# Substitutions in a minibinder against a DUF296 protein

The target was a DUF296 domain-containing protein from a Candidatus Diapherotrites archaeon.

Target sequence: MVKKNNRSSVIKTGGIMEELHSRICGEKAIEQVLTIQLEDDDDILECLKKAMRESGIEKGKIIEVRGFWKEGMMNYFLKNQYKSRKTLGIEKITAGSGKFAKEGNDFIGDLHIVTKIGNQLLNGSLLEGKTSGELSIKVKFCRFLEAKTQKTGDSLNSFSP

Starting binder, the first template: DREDALIELIAQVLFVANNSDDDDEKNEYAEKVLEKSGSEGGVFDLDDLTPEILEALIEFARKVLGAEDDDEEIKALKEMLEEMQ

The predicted pose of the binder on its target:
């Protein structure tokens, strides 16, 4: 079922991020932040990718993840090996990062989280999971403004007598 | 909650250690916490908390995060440190 209120109620904080103008020469770029509010039982990765796609994001950087998750699994690195850990119940996500880039109709990337499972804090990649209650994700991305003020005032009719 | 403040601070250490760009100073403070704990940055066991780790965490908060002595988070960590000693 589509949860329109979460997506349509996302408040962009672009006003603050618009103060972080790019110094890219030749083209103006504006940094914006998309805030994605998820509801209980939302699939975290599916909803993240859907929101980025519907917002026209080509490349996004995850700058914040806050909330609770359940029914999930993550990878983490220990002793030259990736290991996986399942959630034990409802776990709190205390930090998040990552980068995603659009590839075709999908996004390739990695959502890194720090979460407490049992008596350990784990830092790694969220592989799957659902929100428990509310969870928010902030995605920073660049949008290029094309200032096109061209006038076709010199377009004379070819049949000038 | 004091435990929440501790968890959030450790989470920041883990992220700085894995996500620091070219800021060697931030890396140094985060790595001191991990070194005292024997952690490699992918996991931190709360059972391994020691006064040395707490001192390193307070230093990280002050030097990397800009925390001041009157911050509630810093006060909470110092109380925990006194209770462990």
């Amino acid at each position: 079922m589509v949860k329109k209120n979460n997506r349509s109620s996302v408040i962009k904080t672009g006003g603050i991020m618009e103060e972080l103008h790019s110094r890219i020469c030749g083209e103006k770029a504006i940094e914006q932040v998309l805030t994605i509010q998820l509801e209980d039982d939302d699939d975290i990765l599916e909803c993240l990718k859907k929101a980025m796609r519907e917002s026209g994001i080509e490349k996004g950087k995850i700058i914040e993840v806050r909330g609770f998750w359940k029914e999930g699994m993550m990878n983490y690195f220990l002793k030259n090996q990736y290991k996986s850990r399942k959630t034990l119940g409802i776990e709190k996500i205390t930090a998040g990062s990552g980068k995603f880039a659009k590839e075709g109709n999908d996004f390739i990337g990695d959502l890194h989280i720090v979460t407490k499972i049992g008596n350990q804090l784990l830092n790694g990649s969220l592989l799957e999971g659902k929100t428990s209650g509310e969870l928010s994700i902030k995605v920073k991305f660049c949008r290029f403004l094309e200032a096109k003020t061209q006038k076709t005032g010199d377009s004379l009719n070819s049949f000038s007598p | 909650d004091r435990e929440d403040a501790l968890i959030e601070l450790i989470a920041q250490v883990l992220f700085v250690a894995n996500n620091s760009d070219d800021d060697d100073e931030k890396n140094e403070y985060a790595e001191k916490v991990l070194e005292k704990s024997g952690s490699e940055g992918g996991v931190f066991d709360l059972d391994d908390l020691t006064p040395e780790i707490l001192e390193a965490l307070i230093e990280f908060a002050r030097k990397v995060l800009g925390a001041e002595d009157d911050d509630e988070e810093i006060k909470a960590l110092k109380e925990m440190l006194e209770e462990m000693q």

The structures were computed rather than measured, so every effect on binding should be read as a prediction.

1. I7L+E8A+E40D+V43P greatly lowered predicted affinity, leaving the template unchanged. In the binder's first helix, Leu7 lost touch with target Lys116, and Ala8 gave up a salt bridge to target Lys92. The shorter loop residue Asp40 no longer hydrogen-bonded to the target's Lys79 backbone. Pro43 kept valine's contacts, although proline generally suits strands poorly.

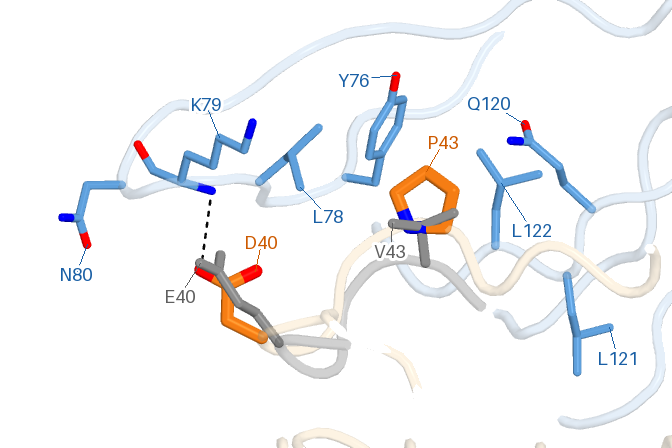
V43P and E40D near target Tyr76, Leu78, Lys79 and Leu122, with old side chains gray, new ones orange and target residues blue. Dashes in these pictures mark polar contacts in a single prediction; only those that persist from model to model count as bonds in the text.

2. E8R+D45Y underperformed in silico and was discarded. Reversing the charge at binder position 8 removed the salt bridge to target Lys92. On the binder's strand, Tyr45 still lay against target Gln120 but lacked aspartate's hydrogen bond. Either polar loss could have mattered.

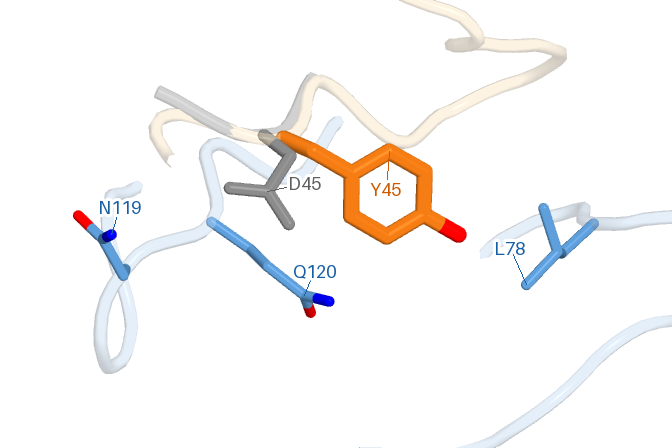
D45Y beside target Leu78, Asn119 and Gln120.

3. With A11S+G42Y, the modelled interaction got stronger, and this mutant became the template. Binder Ser11 traded alanine's packing on target Val114 for a hydrogen bond to Thr94. In the loop before the binder's strand, Tyr42 kept the backbone bond to target Asn123 and added packing on Phe77. Both the small hydroxyl and the aromatic ring plausibly contributed.

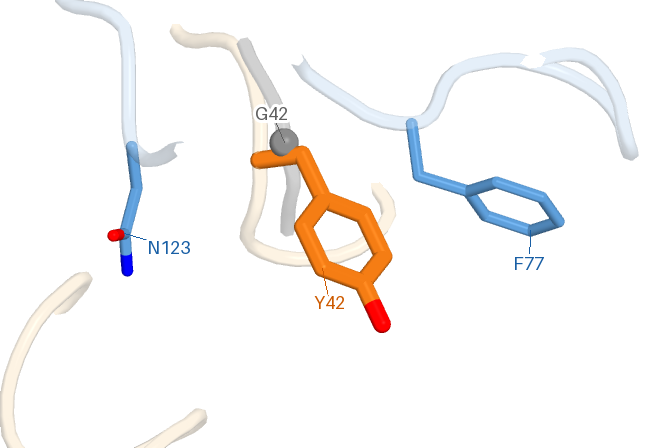
G42Y beside target Phe77 and Asn123.

4. N19F+L46Q was less likely to bind, by the model, and was dropped. Binder Phe19 replaced a loop hydrogen bond to target Ser97 with packing on Ser97, His112 and Asn123. Binder Gln46 kept its backbone bond to target Asn119 but shifted from Lys116 toward Leu121. A ring among polar groups, or an amide against leucine, may have been a poor match.

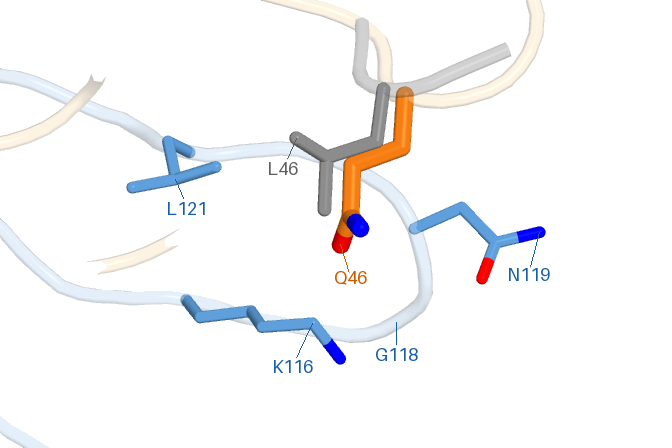
L46Q among target Lys116, Asn119 and Leu121.

5. S11V+F15V+D45Q+L46F was expected to hurt binding severely, so the template stayed. The model could not place this mutant reliably, leaving its contacts unknown. Valine lacks the hydroxyl that binder Ser11 offered target Thr94, but the substitutions also altered the residues facing target Ala95, Gln120 and Lys116.

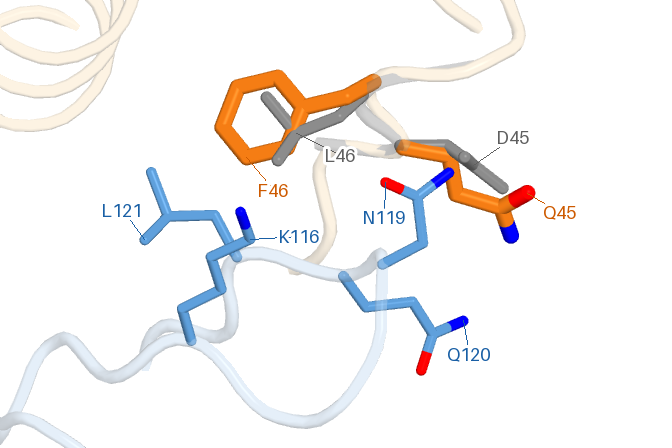
L46F and D45Q with target Lys116, Asn119, Gln120 and Leu121.

6. For S11E+L46Q, predicted affinity was far lower, and neither substitution was kept. Again, no dependable binding arrangement emerged. L46Q had accompanied a milder decline in mutant 4, hinting that a long, charged glutamate fitted badly where binder Ser11 had met target Thr94.

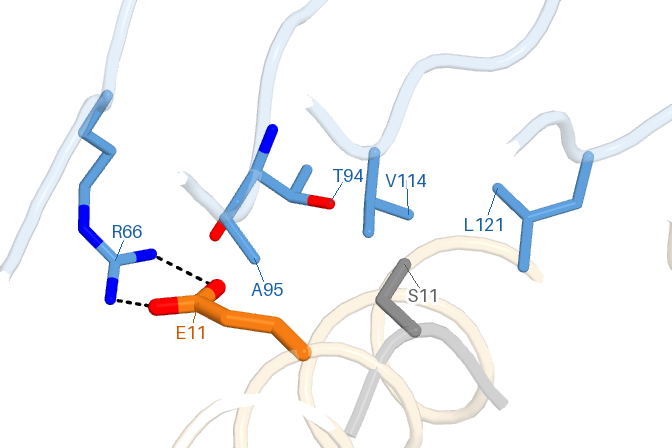
S11E near target Arg66, Thr94 and Val114.

7. I7V+L14I performed about the same in silico and did not replace the template. In the binder's first helix, Val7 preserved the contact with target Lys116. Binder Ile14 packed on target Val114 and Asn123, whereas leucine had packed on Leu121 and made a backbone hydrogen bond to Asn123. These modest changes in hydrophobic shape seemed tolerated together.

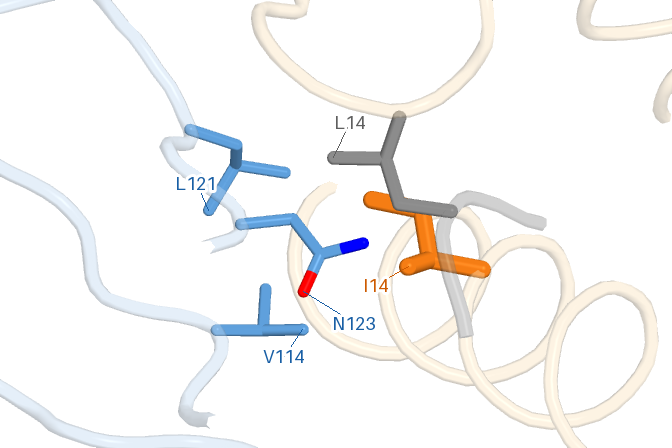
L14I among target Val114, Leu121 and Asn123.

8. I7V+N19D outperformed the template in silico and took its place. Binder Val7 again touched target Lys116. Binder Asp19 retained asparagine's hydrogen bond to target Ser97 and added one to Asn123, which binder Asn18 now also engaged. Since I7V had appeared in the neutral mutant 7, the carboxylate's extra bonding was the likelier cause, though it was not tested alone.

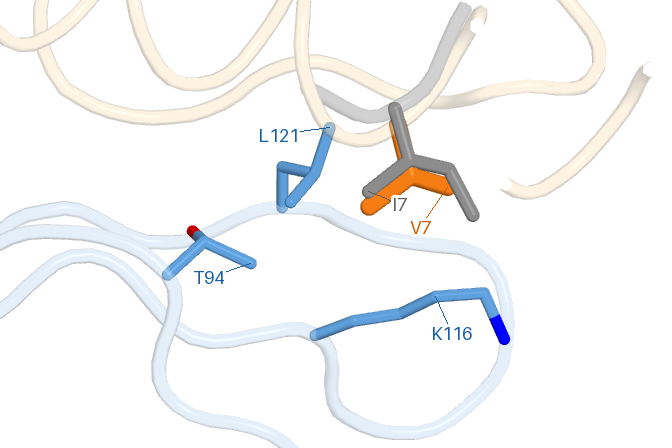
I7V near target Thr94, Lys116 and Leu121.

9. The modelled interaction got much weaker with E3Y+I10H+L14K+E40D, which was rejected. Binder Tyr3 lost a salt bridge to target Lys116, while His10 stayed on target Leu121. Binder Lys14 abandoned target Val114 and Leu121, probably because its charge was unsuited to that hydrophobic patch. Binder Asp40 lost hold of target Leu78 and Lys79.

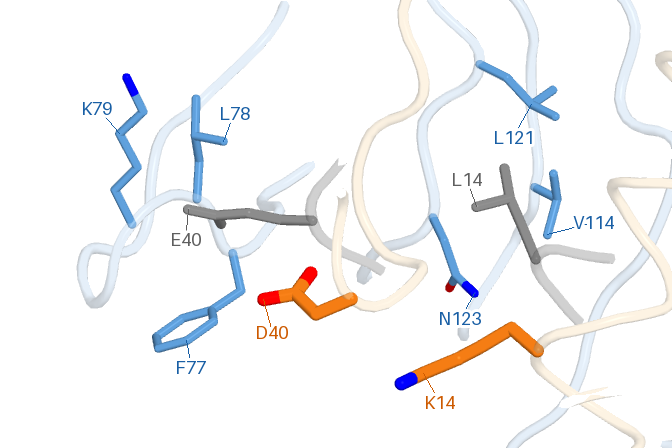
L14K and E40D with target Leu78, Lys79, Val114, Leu121 and Asn123.

10. E3F+D45E left predicted affinity essentially unchanged, and the template was retained. Binder Phe3 exchanged the salt bridge to target Lys116 for packing on it. Binder Glu45 stayed against target Gln120 and gained a hydrogen bond there. Either the effects offset each other or both were small.

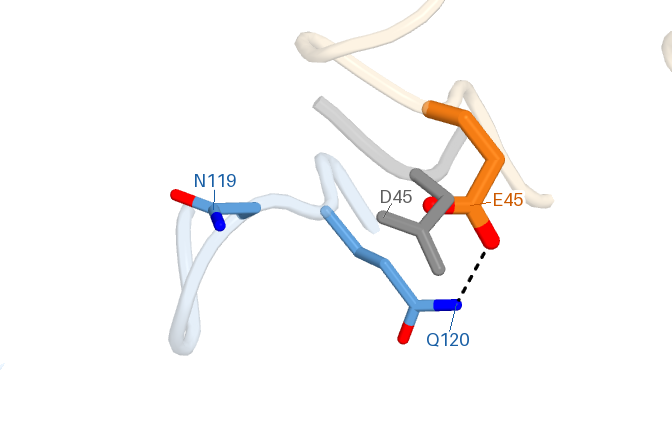
D45E beside target Asn119 and Gln120.

11. S11W+E40D was far less likely to bind, by the model, and was set aside. Binder Trp11 lost the hydrogen bond to target Thr94 and packed on Val114, which binder Leu14 no longer touched, suggesting crowding. Binder Asp40 kept the bond to the target's Lys79 backbone but lost its packing on Leu78 and Lys79.

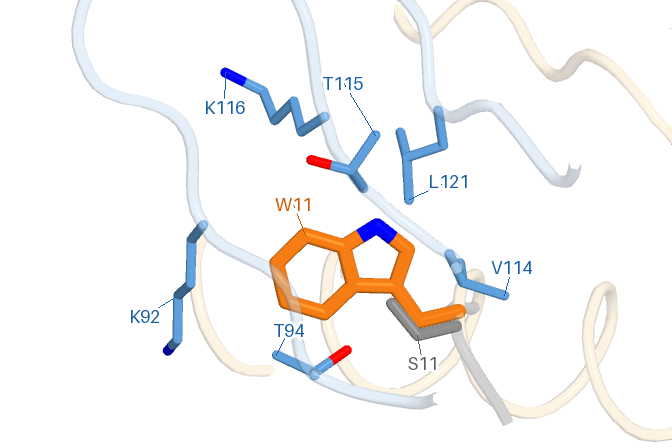
S11W among target Thr94, Val114, Lys116 and Leu121.

12. D4E+I10V+G41P+V43E was expected to hurt binding and was not carried forward. Binder positions 4 and 41 made no lasting target contact before or after, and Val10 still met target Leu121. Binder Glu43 gained a hydrogen bond to target Gln120 but left Tyr76, while binder Glu40 lost its bond to target Lys79. A charge beside target Leu122 may have been costly.

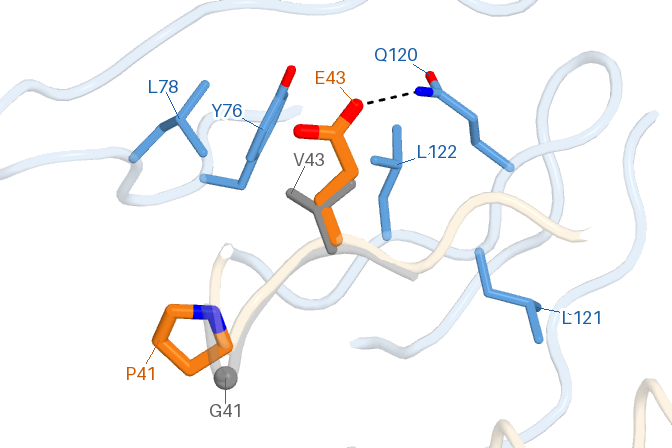
V43E and G41P near target Tyr76, Leu78, Gln120 and Leu122.

13. Predicted affinity was higher for F15I+G41P+V43H+D47N, which became the template. Binder Ile15 extended phenylalanine's contact with target Ala95 to Gly96, Ser97 and Val114. Binder His43 left target Tyr76 but packed on Leu78, Gln120 and Leu122 and hydrogen-bonded to Gln120, perhaps suiting this mixed surface better than a charged glutamate. Binder Asn47 kept the bond to target Asn119 and added packing, while Pro41 made no steady contact. The gain came despite binder Glu8 losing its salt bridge to target Lys92.

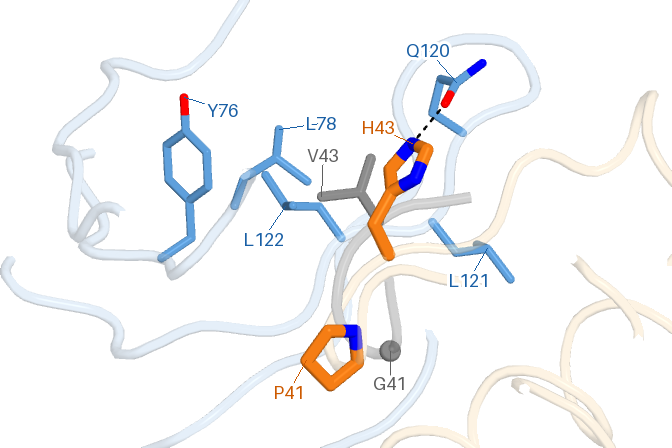
V43H and G41P near target Tyr76, Leu78, Gln120 and Leu122.

14. S11T+Y42N underperformed in silico, so the template stood. Binder Thr11 reproduced serine's contacts, but neighboring Leu14 lost target Val114 and Ile15 lost target Gly96, possibly because of the added methyl. Binder Asn42 hydrogen-bonded to the target's Phe77 backbone instead of packing on that residue, perhaps a poor exchange for the aromatic contact.

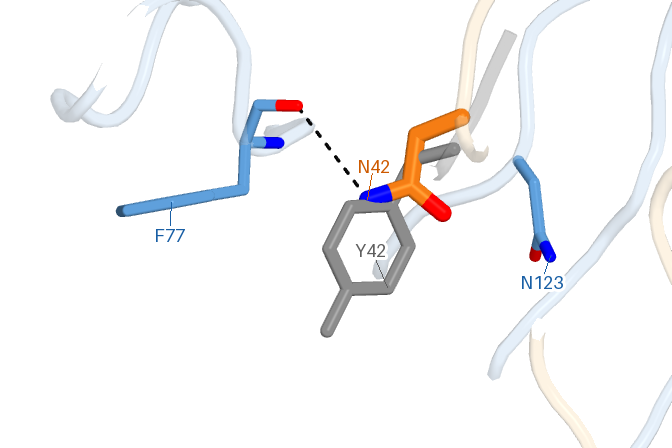
Y42N beside target Phe77 and Asn123.

15. With E31F+E72P, the modelled interaction got far weaker, and the mutant was discarded. These positions, in the binder's second and fourth helices, had no steady target contact before or after. Binder Ser11 and Tyr42 lost some packing, but the contacts did little to explain so large a decline. Proline may have disturbed its helix.

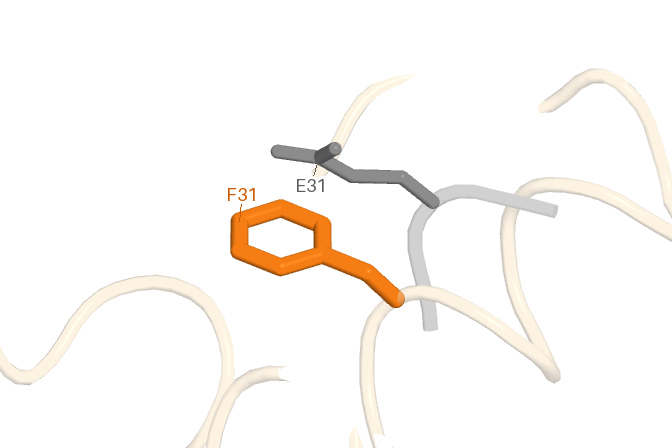
E31F, with no target residue close enough to be drawn.

The best design was mutant 13, carrying I7V+A11S+F15I+N19D+G41P+G42Y+V43H+D47N. It far outperformed the starting binder in silico, and its interface was predicted with confidence.

Final sequence: DREDALVELISQVLIVANDSDDDDEKNEYAEKVLEKSGSEPYHFDLNDLTPEILEALIEFARKVLGAEDDDEEIKALKEMLEEMQ

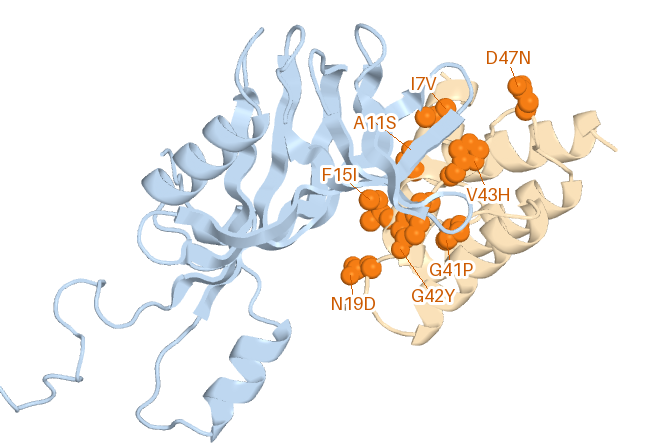
The final complex, with the target pale blue, the binder pale orange and side chains that differ from the start as orange spheres.

The predictions favored a largely hydrophobic helix face, with aliphatic side chains at binder positions 7, 10, 14 and 15 covering target Leu121, Val114 and Ala95. Within it, position 11 did best as a small serine bonded to target Thr94. Acidic residues suited the edges: in the final model, binder Glu8, Asp19 and Asp21 paired with target Arg66, Lys61 and Lys99, respectively.

Along the binder's strand and flanking loops, positions 42, 44 and 46 made backbone bonds to target Asn123, Leu121 and Asn119. Here the models favored an aromatic residue at 42 against target Phe77, histidine at 43 and an acid at 45 for target Gln120, leucine at 46, asparagine at 47 for target Asn119, and glutamate's reach at 40 for target Leu78 and Lys79.

They disfavored mutants with anything larger than serine at binder position 11, a charge at 14 or 43, aspartate at 40, or proline at 43 or 72. Because substitutions always came in groups, each preference remained an inference.